Q: The target is a DUF11 domain-containing protein from Kitasatospora.

Target sequence: MSLRSPVRPRSLLTGCAVLALGLAPLTAAPADAAASSDSHLRVVSLEPEPAPAGGETTVRAFVANEGPETTANPIKLTINFPRGSFAAEPFFPPFPTCFPGMGGHSVTCTFPAGLRPGRTATALIPAAVYENTPVGTVLTGGAVTVSSPDDPNPMNNGAPFSIVVS

Starting minibinder: MKRKFTVEIPVGPDKKVKLTIEAELKDNGDVDAKITGKGKPEKVFANLEPKDQNILYVFYEDDDGKLRIVKVRQ

The two are predicted to dock like this:
């Protein structure tokens, strides 16, 4: 290990080194509290109502904290829209909490740290359908995903959805 | 504004659970919900419709572990 050690001895490095050294313990401790929250996240997306070509529907997405701990970091929830559709406004929560990607192909909503076990957060984002889309088309490839340092590999980190053109 | 709902959810064959849910949608999108009821599922969550907070969504795992969603309007 770091016998390099040095560390102890007064000697050195003192107090010196290690300076750097005496720092080692401090640098380790703060990261654990923020990075190690054990918060299992689950995302749910409701299938949007059908929309006519040139019209709009609404994407509804929820993230739940299954616990056991309260989130220590923000949650990023991203809505990726099916081809043939794009994000419209207004967002809930509003910009800048929910922020559109280029071309409206996605929207990312950032929920603050502090989501307690058993609680949820919600995003509601309108989706517009291109005008020249035939009735009966099913726009596929949409998905809602969630990420957070508190849950780097969430079990249910994605929920697919499609939009039916009516 | 805090809303109160009473909901019956199916959790198995011929088995329903009655829940009382108090919920508030915050401006940042967080939903503060308290869910009580005898026999409530271990995994049960509530969300509110931002455009009409008389609408509640309840999602939960039933006795078989299957995710179910119930929409309730007051």
């Amino acid at each position: 290990m770091s016998l390099r050690s040095p560390v102890r001895p007064r000697s050195l490095l003192t107090g010196c080194a290690v300076l750097a050294l005496g720092l080692a313990p401090l640098t380790a401790a703060p990261a654990d509290a923020a990075a190690s929250s054990d918060s299992h996240l689950r995302v749910v997306s409701l299938e949007p109502e059908p929309a006519p070509a040139g019209g709009e529907t609404t994407v509804r997405a929820f993230v739940a904290n299954e616990g056991p701990e309260t989130t220590a970091n923000p949650i990023k929830l991203t809505i990726n829209f099916p081809r043939g559709s794009f994000a419209a406004e207004p967002f809930f929560p509003p910009f800048p909490t929910c922020f559109p990607g280029m071309g409206g192909h996605s929207v990312t909503c950032t929920f603050p740290a502090g989501l307690r076990p058993g609680r949820t957060a919600t995003a509601l984002i309108p989706a517009a359908v291109y005008e020249n889309t035939p009735v009966g088309t099913v726009l596929t490839g949409g998905a809602v995903t969630v990420s957070s340092p508190d849950d780097p590999n969430p079990m249910n980190n994605g929920a697919p959805f499609s939009i039916v053109v009516s | 504004m805090k809303r109160k709902f009473t909901v019956e959810i199916p959790v198995g064959p011929d088995k329903k659970v009655k829940l009382t849910i108090e919920a508030e949608l915050k401006d940042n999108g967080d939903v503060d919900a308290k869910i009580t009821g005898k026999g409530k599922p271990e995994k049960v969550f509530a969300n509110l419709e931002p455009k009409d907070q008389n609408i509640l969504y309840v999602f939960y795992e039933d006795d078989d572990g299957k995710l179910r969603i119930v929409k309730v309007r007051q």

A: The structures and binding effects described here, however plausible, are predictions rather than measurements.

Q: How does the binder mutation D27K fare?

A: It ranks about the same, so the starting design remains the parent. Either side chain in this loop only grazes target F92 and P93, which may be why reversing the charge matters little.

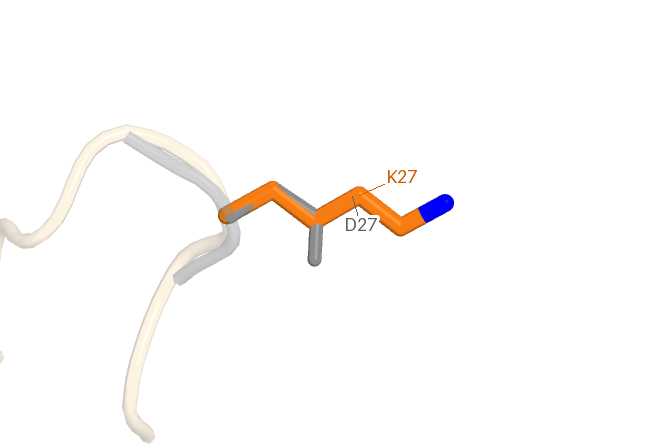
Binder mutation D27K, with the old side chain gray and the new one orange; target residues, blue in close-ups, are too distant to appear here. Only one of the repeated predictions is pictured each time, with dashes for its possible hydrogen bonds; the text follows the consensus of the predictions, so the two can differ.

Q: What about K2I with V31D?

A: This candidate ranks better and becomes the parent. Loop position 2 has no lasting target contact before or after, and position 31, in the binder's third strand, keeps its backbone hydrogen bond with target T120. Binder Y57 gains packing against target R60, but the contacts do not clearly explain the improvement or single out either mutation.

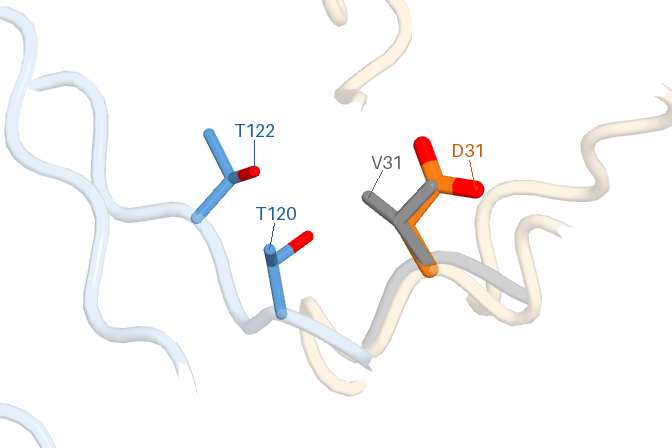
V31D beside target T120 and T122.

Q: And F45L together with A46G?

A: The pair ranks far worse and is dropped. In the parent's fourth strand, F45 lies against the target around A64, G118 and T120, while the A46 backbone hydrogen-bonds to T120. The candidate cannot be placed reliably, though losing the ring and loosening the strand with glycine are both plausible costs.

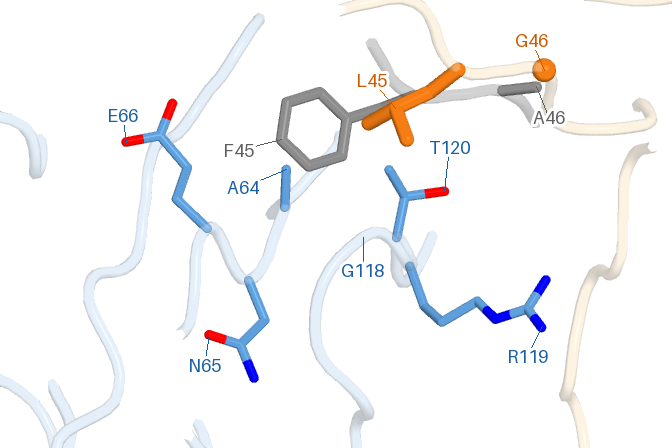
F45L and A46G, with target A64, E66, G118 and T120.

Q: What happens with G29N and D32M?

A: They are far inferior by the score. In the third strand, N29 still hydrogen-bonds to the backbone of target T122 but adds bulk against F111 and A121. M32 touches target R119 without the aspartate's salt bridges to R116 and R119. Binder D30 picks up a bridge to R116, while binder L25 and A46 lose contacts. Crowding, lost charge or both may be responsible.

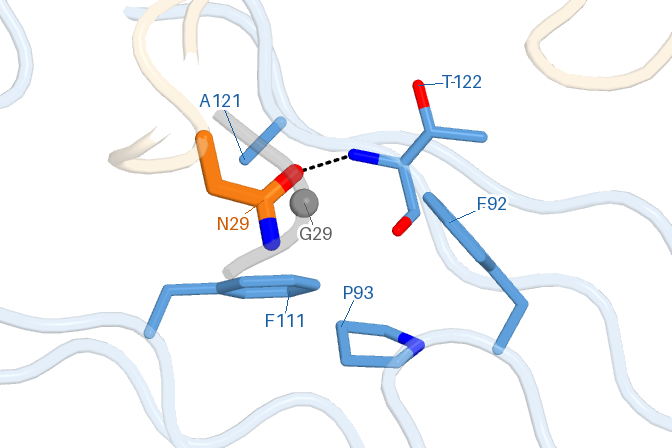
G29N among target F92, P93, F111, A121 and T122.

Q: How do A33E and I69R compare with the parent?

A: They rank far worse. Binder E33 engages target R119 more closely than alanine does, and R69, in the sixth strand, still meets target L46. Setting a charge against that leucine may be costly, as may a new approach of binder K51 to the similarly charged target R60.

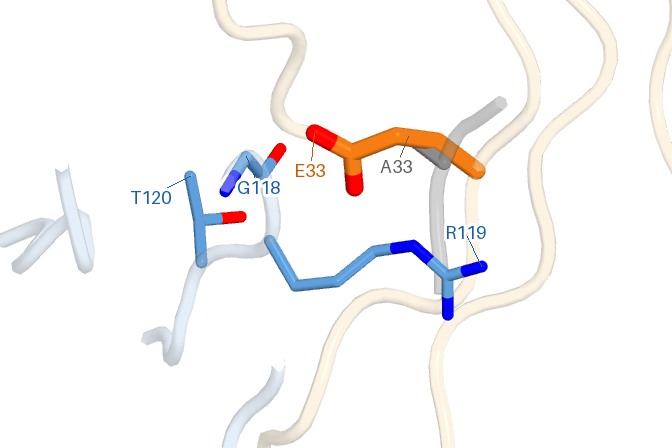
A33E next to target G118, R119 and T120.

Q: What comes of G29M plus E61W?

A: This candidate is far inferior by the score, and its placement is uncertain. In the parent, G29 pairs with the backbone of target T122, and E61, in the fifth strand, forms a salt bridge with target R42. Methionine may obstruct the pairing, and tryptophan cannot supply the charge.

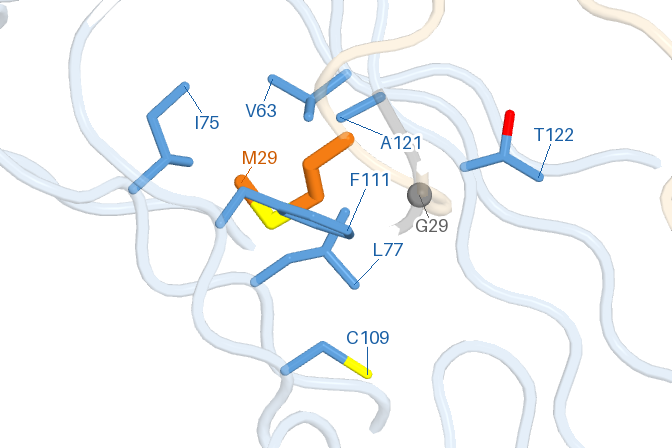
G29M laid onto the parent's pose, near target V63, F111, A121 and T122.

Q: Suppose the mutations are D31Q and D32Q?

A: The result ranks far worse. Binder Q31 keeps the backbone bond to target T120 and adds a hydrogen bond to T122. Q32, however, rests against target R119 with no salt bridge to it or R116. As with D32M, the missing negative charge is a likely cause, though neither candidate isolates it.

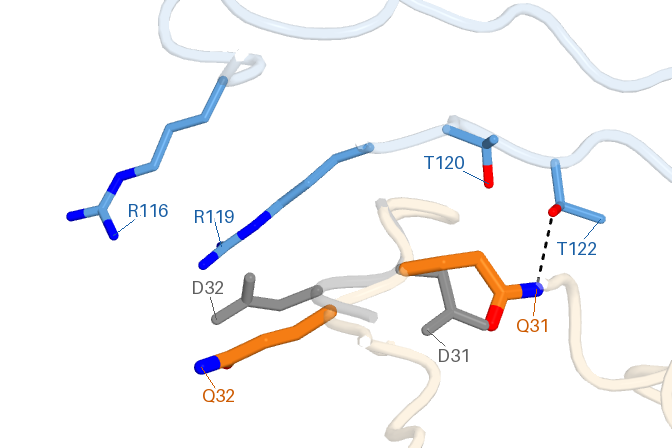
D31Q and D32Q, with target R116, R119, T120 and T122.

Q: Where does L48F with E49Q land?

A: It ranks far worse, with no dependable binding arrangement. The parent's L48, in the fourth strand, only brushes target T122, while E49 in the following loop pairs with target R60. Removing that salt bridge or accommodating the larger ring could explain the drop.

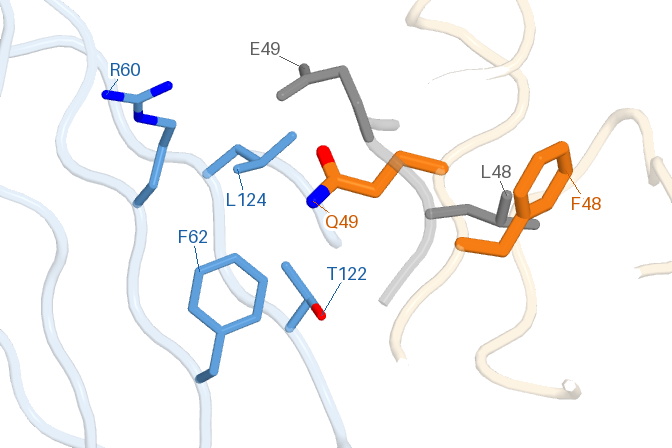
L48F and E49Q, with target R60, F62, T122 and L124.

Q: How about D31T and L67M?

A: Together they are inferior by the score, so the parent stays. T31 preserves the backbone bond to target T120, and M67, in the sixth strand, leans more fully on target R42. Elsewhere, binder N28 loses target P112 and binder D32 loses its bridge to R116. Those losses may matter, but cannot be assigned to either mutation.

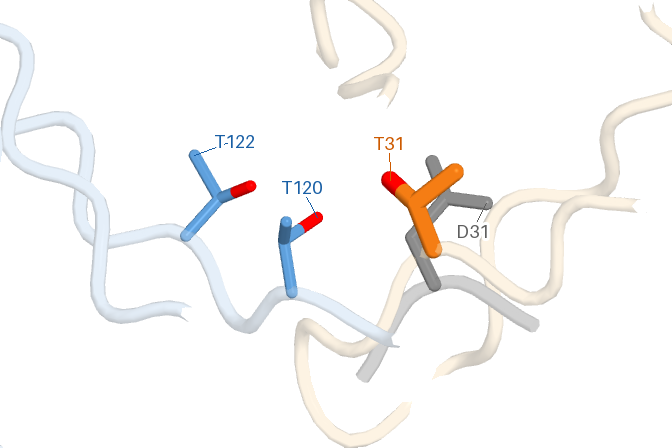
D31T beside target T120 and T122.

Q: What does D30F do alone?

A: It ranks better and is carried forward. The aspartate in the third strand only skims the target, whereas phenylalanine settles against target F111, P112, G114, L115 and A121. This largely nonpolar patch probably suits an aromatic ring better than a carboxylate, which is costly to remove from water.

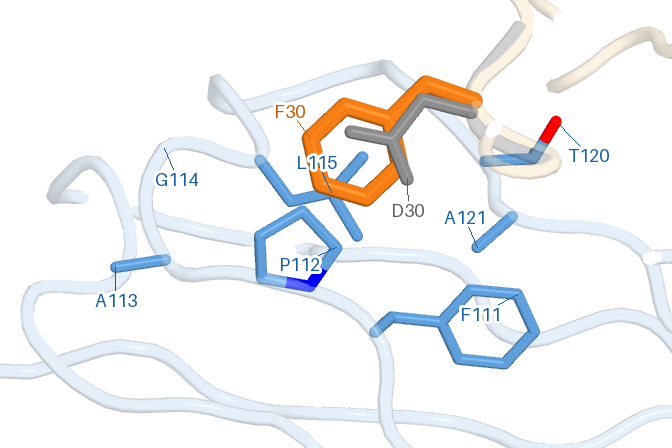
D30F with target F111, P112, G114, L115 and A121.

Q: And E49D?

A: It is level with the parent by the score and is not kept. The shorter loop side chain still touches target R60 and forms the salt bridge, suggesting that either acid can serve.

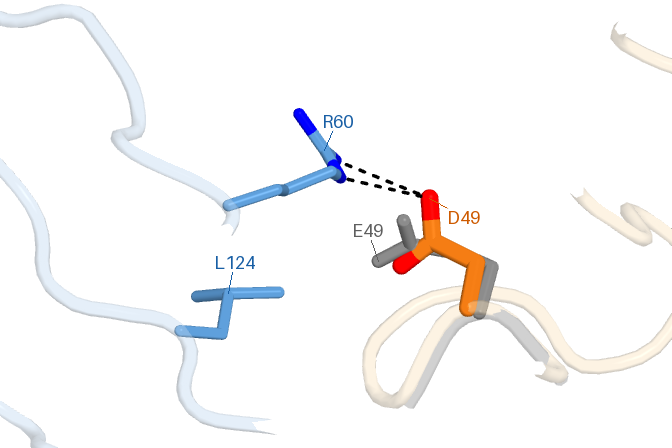
E49D near target R60 and L124.

Q: What is the outcome for L25A with F30W?

A: The candidate ranks worse. Trimming L25 in the binder's second strand removes its contact with target F92. W30 covers much the same patch as phenylalanine, gaining target A113 but losing A121. Either the lost leucine packing or a poorer ring fit could account for this.

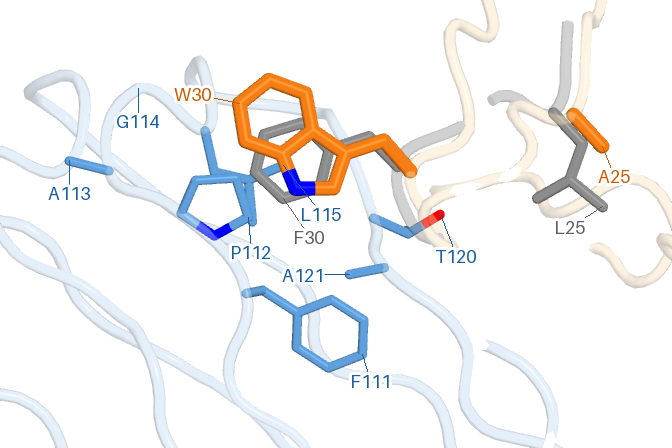
F30W and L25A, with target F111, P112, A113, L115 and A121.

Q: How do K26G and N47R perform?

A: They are far inferior by the score. In the second strand, position 26 gives up a marginal contact with target F92, and neighbouring L25 loses its packing there too. In the fourth, R47 retains target F62 and hydrogen-bonds to T122. Glycine may loosen its strand, or arginine may be too bulky for its site.

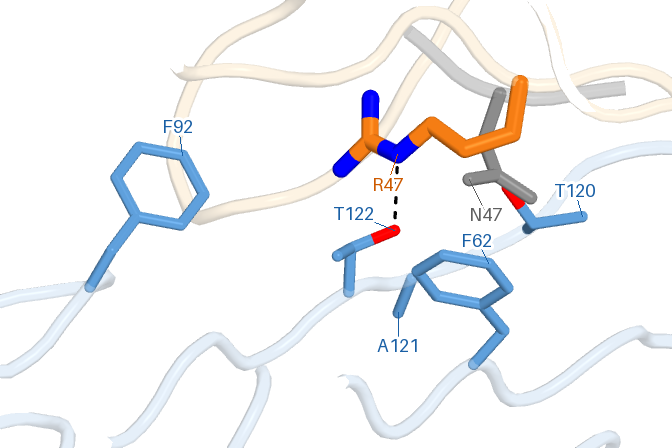
N47R among target F62, F92, T120, A121 and T122.

Q: What about N28M combined with F30K?

A: That pair ranks far worse. Loop residue M28 keeps target P112 and adds T97, but K30 holds only target L115 from the patch that phenylalanine covers. Lost nonpolar packing seems the likelier cause, although the mutations are not separated.

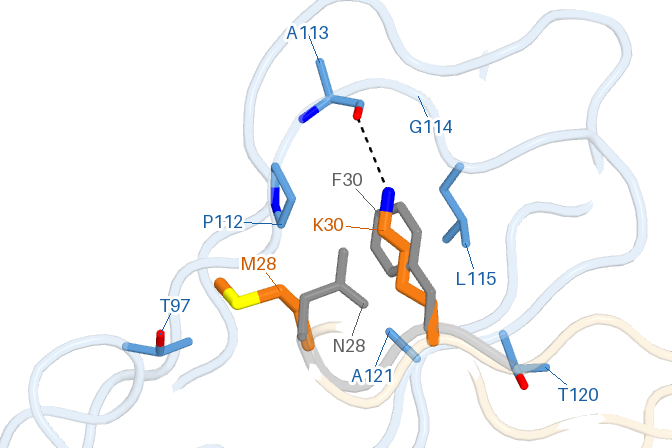
N28M and F30K, with target T97, P112, L115 and A121.

Q: And D31T with F59W?

A: This candidate is superior by the score and becomes the parent. T31 keeps the backbone bond to target T120. In the fifth strand, F59 touches target V44 and F62, while the broader W59 also reaches R42, V63 and A64. Binder N47 gains a hydrogen bond to the backbone of target A121 and binder E61 packs against R42, though binder F45 loses target E66. The wider coverage plausibly helps, but F59W is never assessed alone.

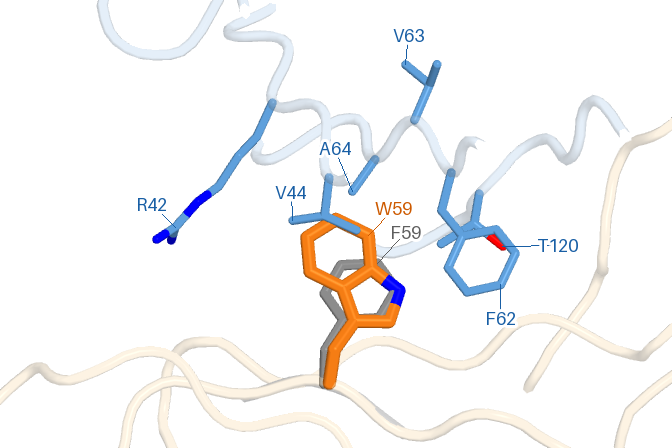
F59W with target R42, V44, F62, V63 and A64.

Q: How does L48T fare?

A: It ranks about the same and is not adopted. Like leucine, threonine at this fourth-strand position has only a glancing contact with target T122, so the interface hardly changes.

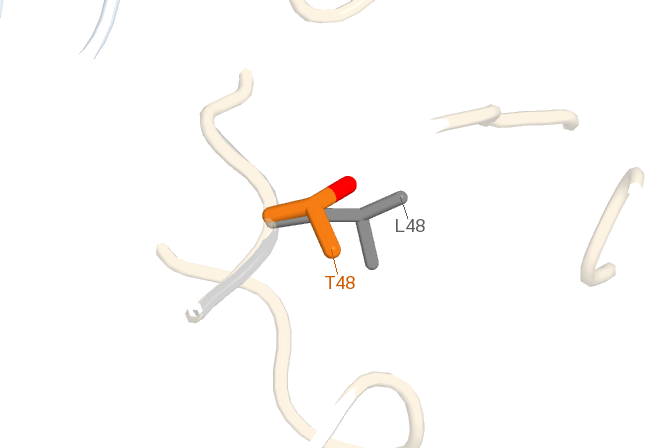
L48T, with no target residue near enough to be drawn.

Q: Which design is best overall?

A: The one carrying K2I, D30F, V31T (by way of aspartate) and F59W. It ranks far better than the start, and its interface is predicted with confidence.

Final sequence: MIRKFTVEIPVGPDKKVKLTIEAELKDNGFTDAKITGKGKPEKVFANLEPKDQNILYVWYEDDDGKLRIVKVRQ

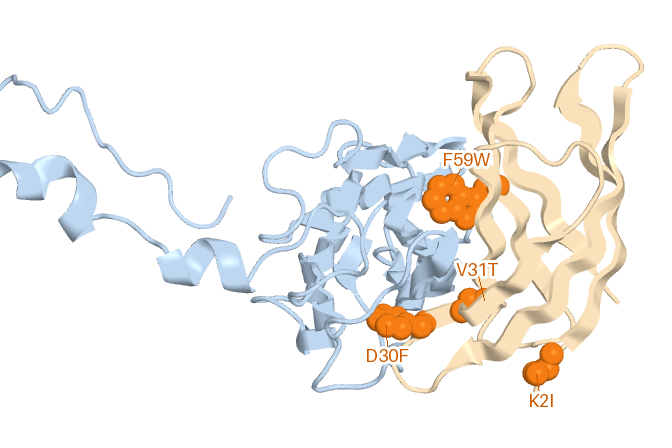
The final complex, with the target pale blue, the binder pale orange and side chains that differ from the start as orange spheres.

Q: What does this target want from a binder?

A: The predictions favor a binder strand whose backbone, at positions 29, 31 and 33, hydrogen-bonds to target T122, T120 and R119, supported by binder A46 and a compact polar N47. They also favor aromatic side chains on the surrounding surfaces: F30 on the target's F111 to L115 stretch, F45 by target A64 and G118, and Y57 and W59 around target F62. Nonpolar L25 and P50 cover target F92. Acidic groups meet the target's arginines, with binder D32 facing R116 and R119, E61 facing R42, and either acid at 49 facing R60.

Binder positions 27 and 48 appear tolerant. The changes to avoid are a larger residue at 29, a charge at 30, neutral replacements for those acids, smaller side chains at 25 or 45, new glycines in strands, and arginine at 47 or 69. Most of these cautions come from paired mutations, so each one's effect on predicted binding remains an inference.